Biochemist: The target is a YCII-related domain-containing protein from Bacteroidota: MKKLLLVILLTGFAIASYAQDQREFSYTEGDTTYVMKRYVFMLLNKGETRSQDSTEAAKIQEQHLAHLNKLSEMGKLIVAGPFEEGGDHRGLLIFDVATVEEALKLEAEDPAVKTGRLSMEAFFWWGAKGTVIR

The starting nanobody, numbered sequentially along its chain, is: QVQLVESGGGLVQPGGSLRLSCAASRSLSSFWFVGWYRQAPGKERESVASHVIGEGIYYADSVKGRFTISRDNAKNTVYLQMNSLKPEDTAVYYCTTWDLRSLKFSWGQGTQVTVSS

The two are predicted to dock like this:
């Protein structure tokens, strides 16, 4: 009883830790195993502060792309791309991070977001791990 | 990896023209951003002209009306037409792209432009 209680307390911490990290699950169809993983999907939209002149806007755009590169090198950002139409939706990002809050904090440091040229919306999104965009 | 090779630099008199070329090893369609930067001795590298999908074309105030960026997708080549050149335009000119596949900037080795009598 006393030894079992100690083991239960230690495994209780481990079990709670594992439950908090459940971002993946697998399933099998035929001979193939697929791994589904929870990512954060983020829309980058036109922000409310777009009065920058062309020189300042171009500088912010350069800094925006440099920020996305930095997040990619950290292993946090795995997909980025612009919307072609040039409307209010400007681009999308896919983050490999545990929470929406983490993705928002990482992208909040983007000069395009800080200056108000872009705004953010983010959502949990389940996708197949290893999906290739061509 | 993306390779960029600039050409077309040289020595030219004030008021003259040059056309810079940047040949890319991959289709230009994969580049969200293409641009020309320059760096004069003792100065920081500065943006000269760029084209961003969805945002359009940018020119630095110092070159506006004199320089034109363009691209030829069939040749995978970006151009910078430079007219009415001034001594202040003397610099090494670099081609750069931001690639959607790698999510990073790639840079060429640069081509020297010298505007002098």
């Amino acid at each position: 009883m006393k030894k079992l209680l100690l083991v239960i307390l230690l495994t209780g911490f481990a079990i709670a830790s594992y439950a908090q990290d459940q971002r993946e699950f697998s399933y099998t169809e035929g001979d193939t195993t697929y791994v589904m993983k929870r990512y954060v999907f983020m829309l980058l939209n036109k922000g409310e502060t777009r009065s920058q002149d062309s020189t300042e806007a171009a500088k912010i755009q350069e800094q925006h792309l440099a920020h996305l590169n930095k997040l990619s090198e950290m292993g946090k950002l795995i997909v980025a791309g612009p919307f072609e139409e040039g409307g209010d939706h400007r681009g999308l990002l896919i983050f490999d991070v545990a929470t929406v809050e983490e993705a928002l904090k990482l992208e909040a440091e983007d000069p395009a977001v800080k200056t108000g040229r872009l705004s953010m919306e983010a959502f949990f999104w389940w996708g197949a791990k290893g999906t290739v965009i061509r | 990896q993306v390779q960029l090779v600039e050409s077309g630099g040289g020595l030219v008199q004030p008021g003259g023209s040059l056309r810079l070329s940047c040949a890319a090893s991959r289709s230009l369609s994969s580049f969200w951003f293409v641009g020309w930067y320059r760096q004069a001795p003792g100065k920081e590298r500065e943006s000269v002209a760029s084209h961003v999908i969805g945002e359009g074309i940018y020119y630095a105030d110092s070159v506006k009306g004199r320089f034109t960026i363009s691209r030829d997708n069939a040749k995978n080549t970006v151009y910078l037409q430079m007219n009415s050149l001034k001594p202040e335009d003397t610099a090494v000119y670099y081609c750069t792209t931001w690639d959607l596949r790698s999510l990073k900037f790639s840079w060429g080795q640069g081509t020297q432009v010298t505007v002098s009598s």

Structural biologist: All structures and binding effects here are predicted from modelled interfaces, not measured.

Biochemist: Does Y58P in CDR2 cost us anything in binding to the target?

Structural biologist: Yes, the prediction is weaker binding. The binder's Tyr58 lies against Ser54, Thr55 and Ala58 of a target helix, whereas proline reaches only Ala58. Elsewhere, binder Lys104 gains a salt bridge to target Glu73 and binder Phe105 meets Glu62, but these apparently cannot replace the aromatic ring's coverage. The starting design remains our template.

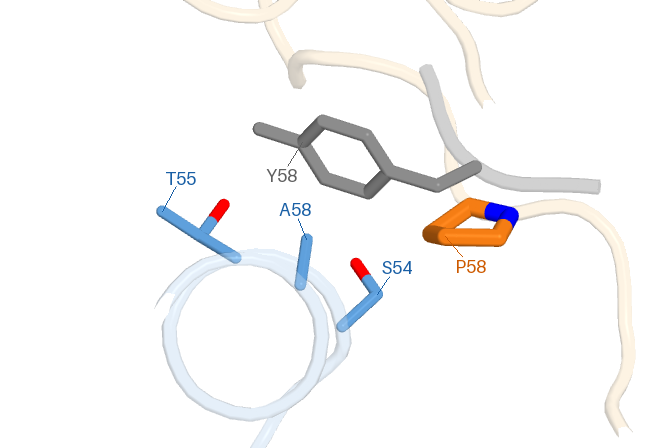
Y58P beside target Ser54, Thr55 and Ala58, with the old side chain gray, the new one orange and target residues blue. These views use one predicted model apiece and draw its polar contacts as dashes; a bond that most other predictions lack is treated as absent in the text.

Biochemist: Would a design with V52L and E55L, both in CDR2, bind less well than the template?

Structural biologist: Yes, far less well, by prediction. In the template, Val52 rests against target Gln61, and Glu55 forms salt bridges with target Arg50 and Arg90. The variant cannot be placed reliably, so its contacts are unknown. Removing an acid from between arginines is a plausible cause, but extra bulk at 52 could also matter.

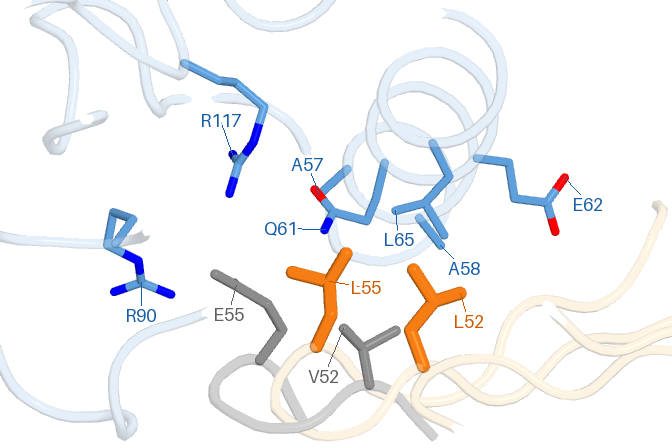
V52L and E55L, with target residues including Gln61, Arg90 and Arg117.

Biochemist: Is F105R in CDR3 an upgrade for binding?

Structural biologist: Yes, it's a predicted upgrade. Phe105 sits against target Leu65 and Ala66, while arginine makes a salt bridge to Glu62, suggesting that charge pairing is worth more here than hydrophobic contact. Its binder neighbours adjust too. Trp98 gains Ala66 but loses its hydrogen bond to the Leu65 backbone, and Leu103 shifts from Ser72 and Leu77 toward Leu68 and Asn69. This becomes the template.

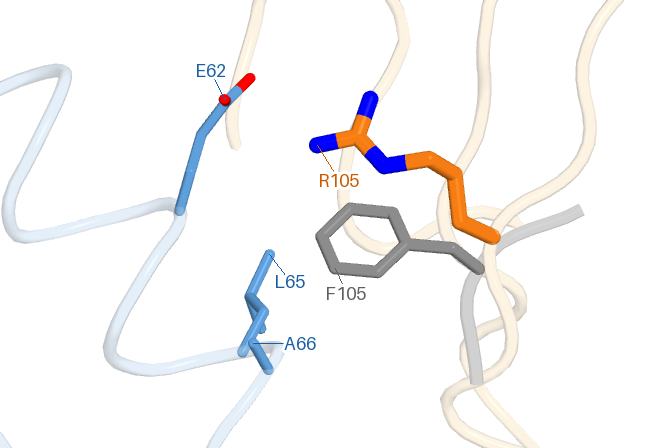
F105R near target Glu62, Leu65 and Ala66.

Biochemist: Do L100G and S102N together, in CDR3, compromise binding?

Structural biologist: Yes, severely in the model. Leu100 covers target Pro82, whereas glycine only grazes Ala80. Position 102 swaps a glancing contact with Asn69 for one with Ser72, and binder Leu103 regains Leu77. Glycine removes hydrophobic surface and can loosen a loop, which makes it the likelier culprit, though this pair cannot settle that.

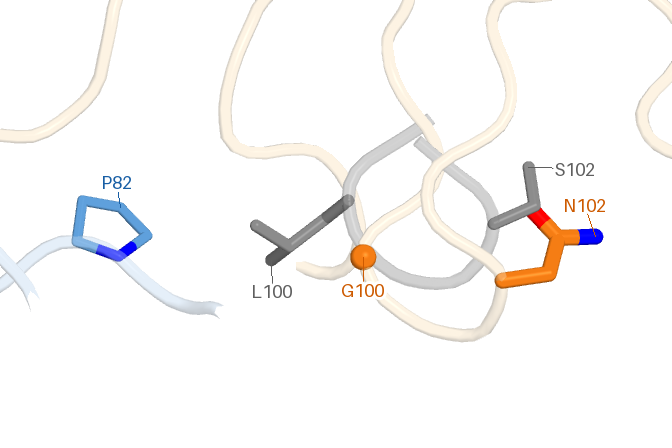
L100G and S102N, with target Pro82.

Biochemist: Does combining F33Q in CDR1 with G54E in CDR2 enhance binding?

Structural biologist: Yes, it's expected to. Phe33 touches target Glu62 and Leu65; glutamine retains Leu65 and hydrogen-bonds to Glu62. Gly54 offers only a backbone hydrogen bond to target Arg90. Glutamate keeps that, lies against Pro82 and Arg90, and hydrogen-bonds to Gln61.

Nearby, binder Ile53 forms a backbone-to-backbone hydrogen bond with Glu85, binder Glu55 adds a salt bridge to Arg117, and binder Tyr58 trades Ser54 for Ala57. Both new side chains seem suited to their polar partners, but I can't divide the credit. Both enter the template.

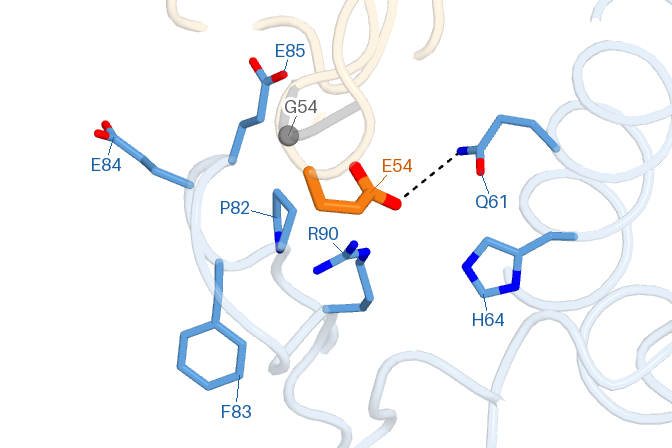
G54E among target residues including Gln61, Pro82 and Arg90.

Biochemist: Does L103P in CDR3 represent an improvement in binding?

Structural biologist: No, it's a large predicted regression. Leu103 nestles against target Leu68, Asn69 and Ala80, and its backbone hydrogen-bonds to Asn69. With proline, no dependable pose emerges. Proline has less reach, lacks a backbone NH and constrains the loop, any of which might undo that fit.

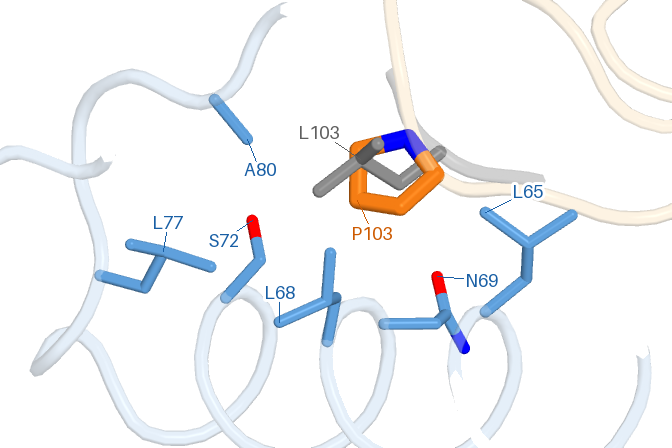
L103P, with target residues including Leu68, Asn69 and Ala80.

Biochemist: Does G56D in CDR2, paired with L100V in CDR3, cost us any binding?

Structural biologist: Yes, the computed loss is large. Gly56 only brushes target Glu85, while aspartate gains a salt bridge to Arg90. Valine still contacts Pro82, as Leu100 does, and binder Gln33 gains a hydrogen bond to Gln61.

However, binder Ile53 loses its backbone bond to Glu85, and binder Glu54 loses Gln61 and Pro82. Another acid may disturb an already acidic CDR2, or the shorter valine may change how the binder sits. Either way, a new salt bridge doesn't guarantee a better interface.

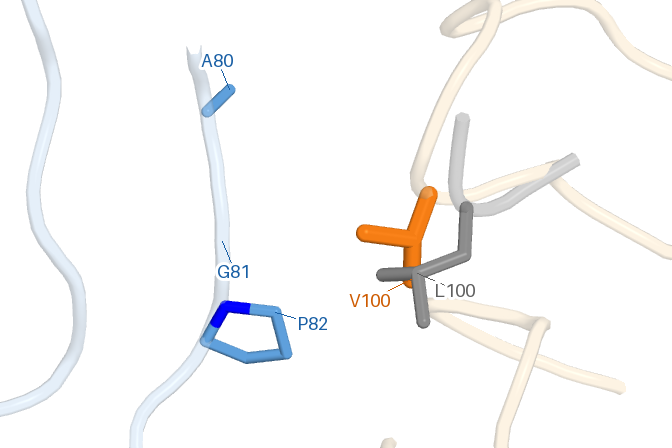
L100V beside target Ala80, Gly81 and Pro82.

Biochemist: Would the L103I design bind less well than the template?

Structural biologist: No, it's predicted to bind better. Isoleucine keeps leucine's contacts with target Leu68 and Asn69, including the backbone hydrogen bond, and exchanges Ala80 for Leu65. Binder Ser102 adds its own backbone bond to Asn69, and binder Trp98 now meets Glu62. Branching closer to the backbone may seat the loop more snugly along this helix. We carry it forward.

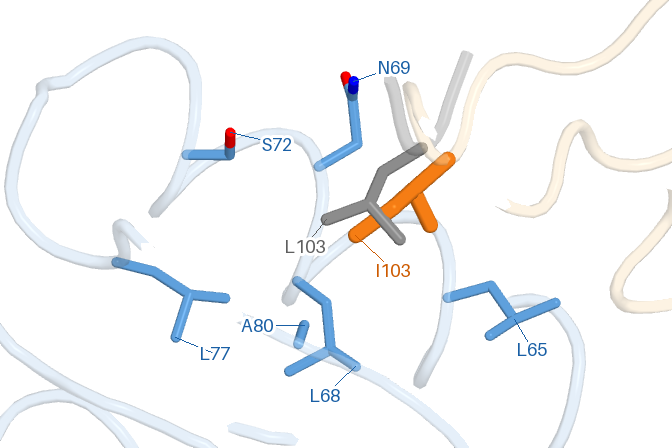
L103I, with target residues including Leu65, Leu68, Asn69 and Ala80.

Biochemist: Is I57T in CDR2, together with S102T, an upgrade?

Structural biologist: No, the model makes it a sideways move. Neither isoleucine nor threonine at 57 contacts the target consistently. Ser102 binds target Asn69 through its backbone, and threonine does likewise. The template stays.

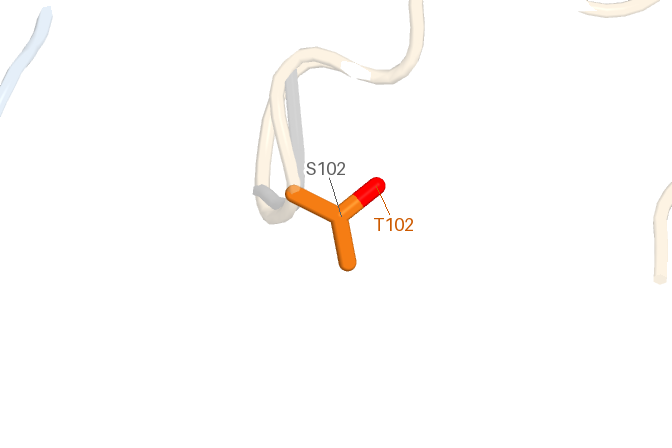
S102T, with no target residue close enough to draw.

Biochemist: Does Y59R in CDR2 compromise binding?

Structural biologist: No, predicted binding roughly matches the template's. Tyrosine and arginine both hydrogen-bond to target Ser54 through the binder's backbone, probably explaining why such a different side chain matters so little. We keep tyrosine.

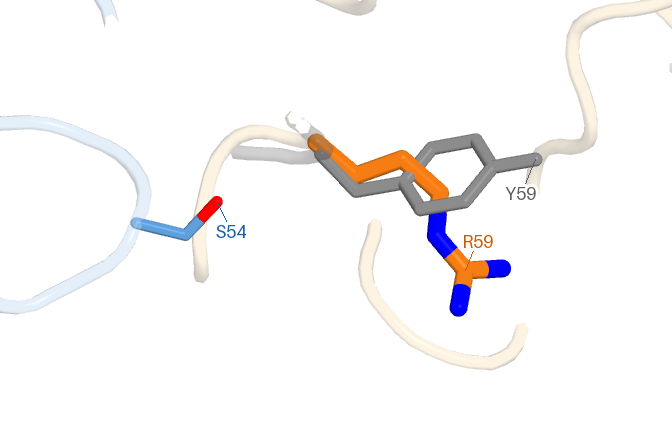
Y59R beside target Ser54.

Biochemist: Does I103T enhance binding?

Structural biologist: No, it sharply reduces predicted binding. Ile103 fits against target Leu65, Leu68 and Asn69, but the threonine design has no trustworthy pose. Threonine shares isoleucine's branching and backbone NH, yet is smaller and polar. Taken with proline, leucine and isoleucine, that suggests this position needs substantial hydrophobic bulk.

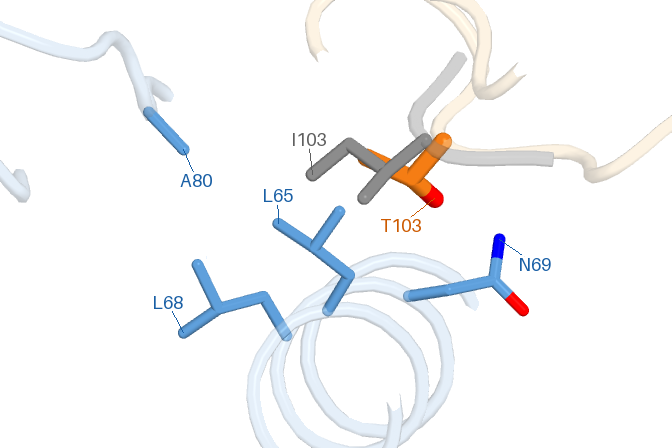
I103T laid onto the template's pose, with target Leu65, Leu68, Asn69 and Ala80.

Biochemist: Does S102T alone represent an improvement?

Structural biologist: No, modelled binding is neither better nor worse. The backbone bond to target Asn69 persists, and the added methyl finds no partner. Serine stays.

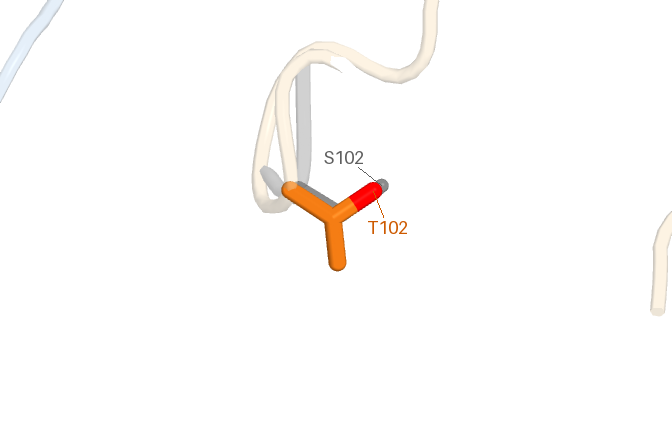
S102T, shown without target residues because none is near enough.

Biochemist: Does L28I in CDR1 cost us anything?

Structural biologist: No, binding is expected to hold. Neither residue has a lasting contact with the target. A backbone hydrogen bond from the binder's framework Asp61 to target Thr55 disappears, with no evident penalty. The template is unchanged.

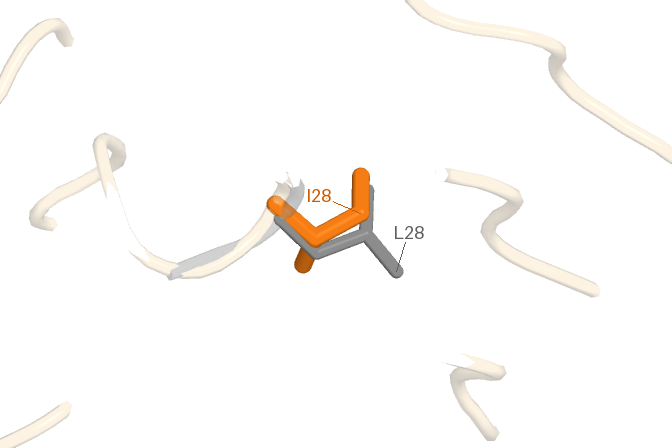
L28I, with no target residue within drawing range.

Biochemist: Would S102N alone bind less well than the template?

Structural biologist: No, about as well in the prediction. Asparagine preserves serine's backbone bond to target Asn69, and we leave serine in place. This tolerance points further toward L100G as the trouble in their earlier pairing, although the template has since changed.

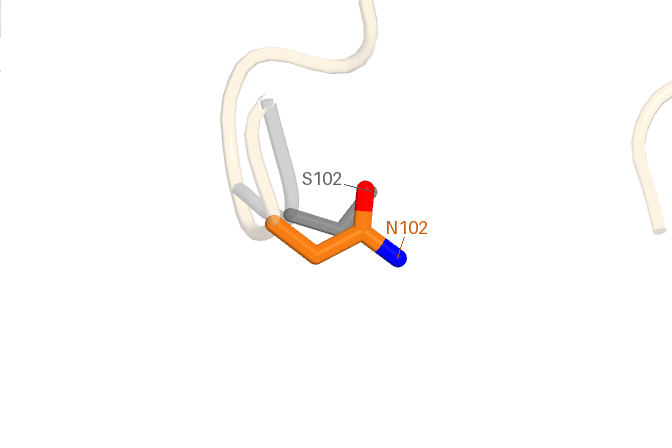
S102N, with no target residue near enough to show.

Biochemist: Is S102T with K104R, both in CDR3, an upgrade?

Structural biologist: No, it's computed to be about level. Thr102 again keeps the backbone bond. Lys104 only skims target Asn69 and Glu73, while arginine forms a salt bridge with Glu73. The contacts don't explain why that brings no gain, and neither mutation is kept.

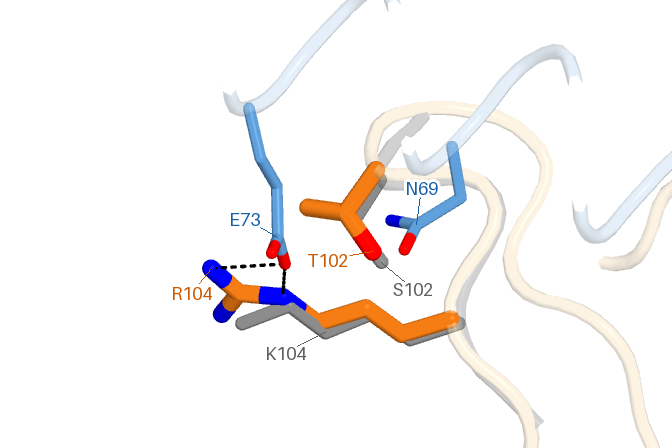
K104R and S102T, with target Asn69 and Glu73.

Biochemist: Which design is best overall?

Structural biologist: The one carrying F33Q, G54E, L103I and F105R. It has a confidently modelled interface and is predicted to bind far better than the start: QVQLVESGGGLVQPGGSLRLSCAASRSLSSFWQVGWYRQAPGKERESVASHVIEEGIYYADSVKGRFTISRDNAKNTVYLQMNSLKPEDTAVYYCTTWDLRSIKRSWGQGTQVTVSS

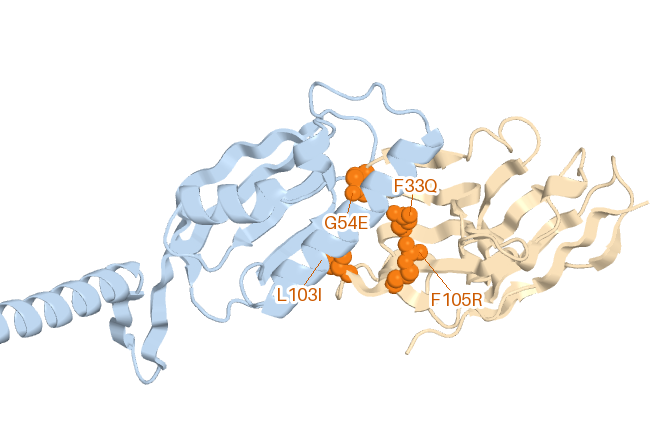
The final complex, with the target pale blue, the binder pale orange and side chains that differ from the start as orange spheres.

Biochemist: What does this target want from a binder?

Structural biologist: The predictions favor hydrophobic coverage of the target's Leu65, Leu68 and Pro82, supplied by the binder's Trp32, Trp98, Leu100 and Ile103. Position 103 looks especially demanding, with isoleucine preferred over leucine.

Around that patch, they favor matched polar partners. Binder Gln33, Tyr37 and Arg105 engage target Glu62, binder Glu54 meets Gln61 and Arg90, and binder Glu55 pairs with Arg50, Arg90 and Arg117. Tyr58 supplies a broad ring against the helix around target Ala58. Positions 59 and 102 bond through their backbones and tolerate the substitutions tried, as do the noncontacting 28 and 57.

They argue against proline at 58 or 103 and threonine at 103. More tentatively, since these changes come only in pairs, avoid shrinking Leu100, enlarging Val52, removing the acid at 55 or adding one at 56.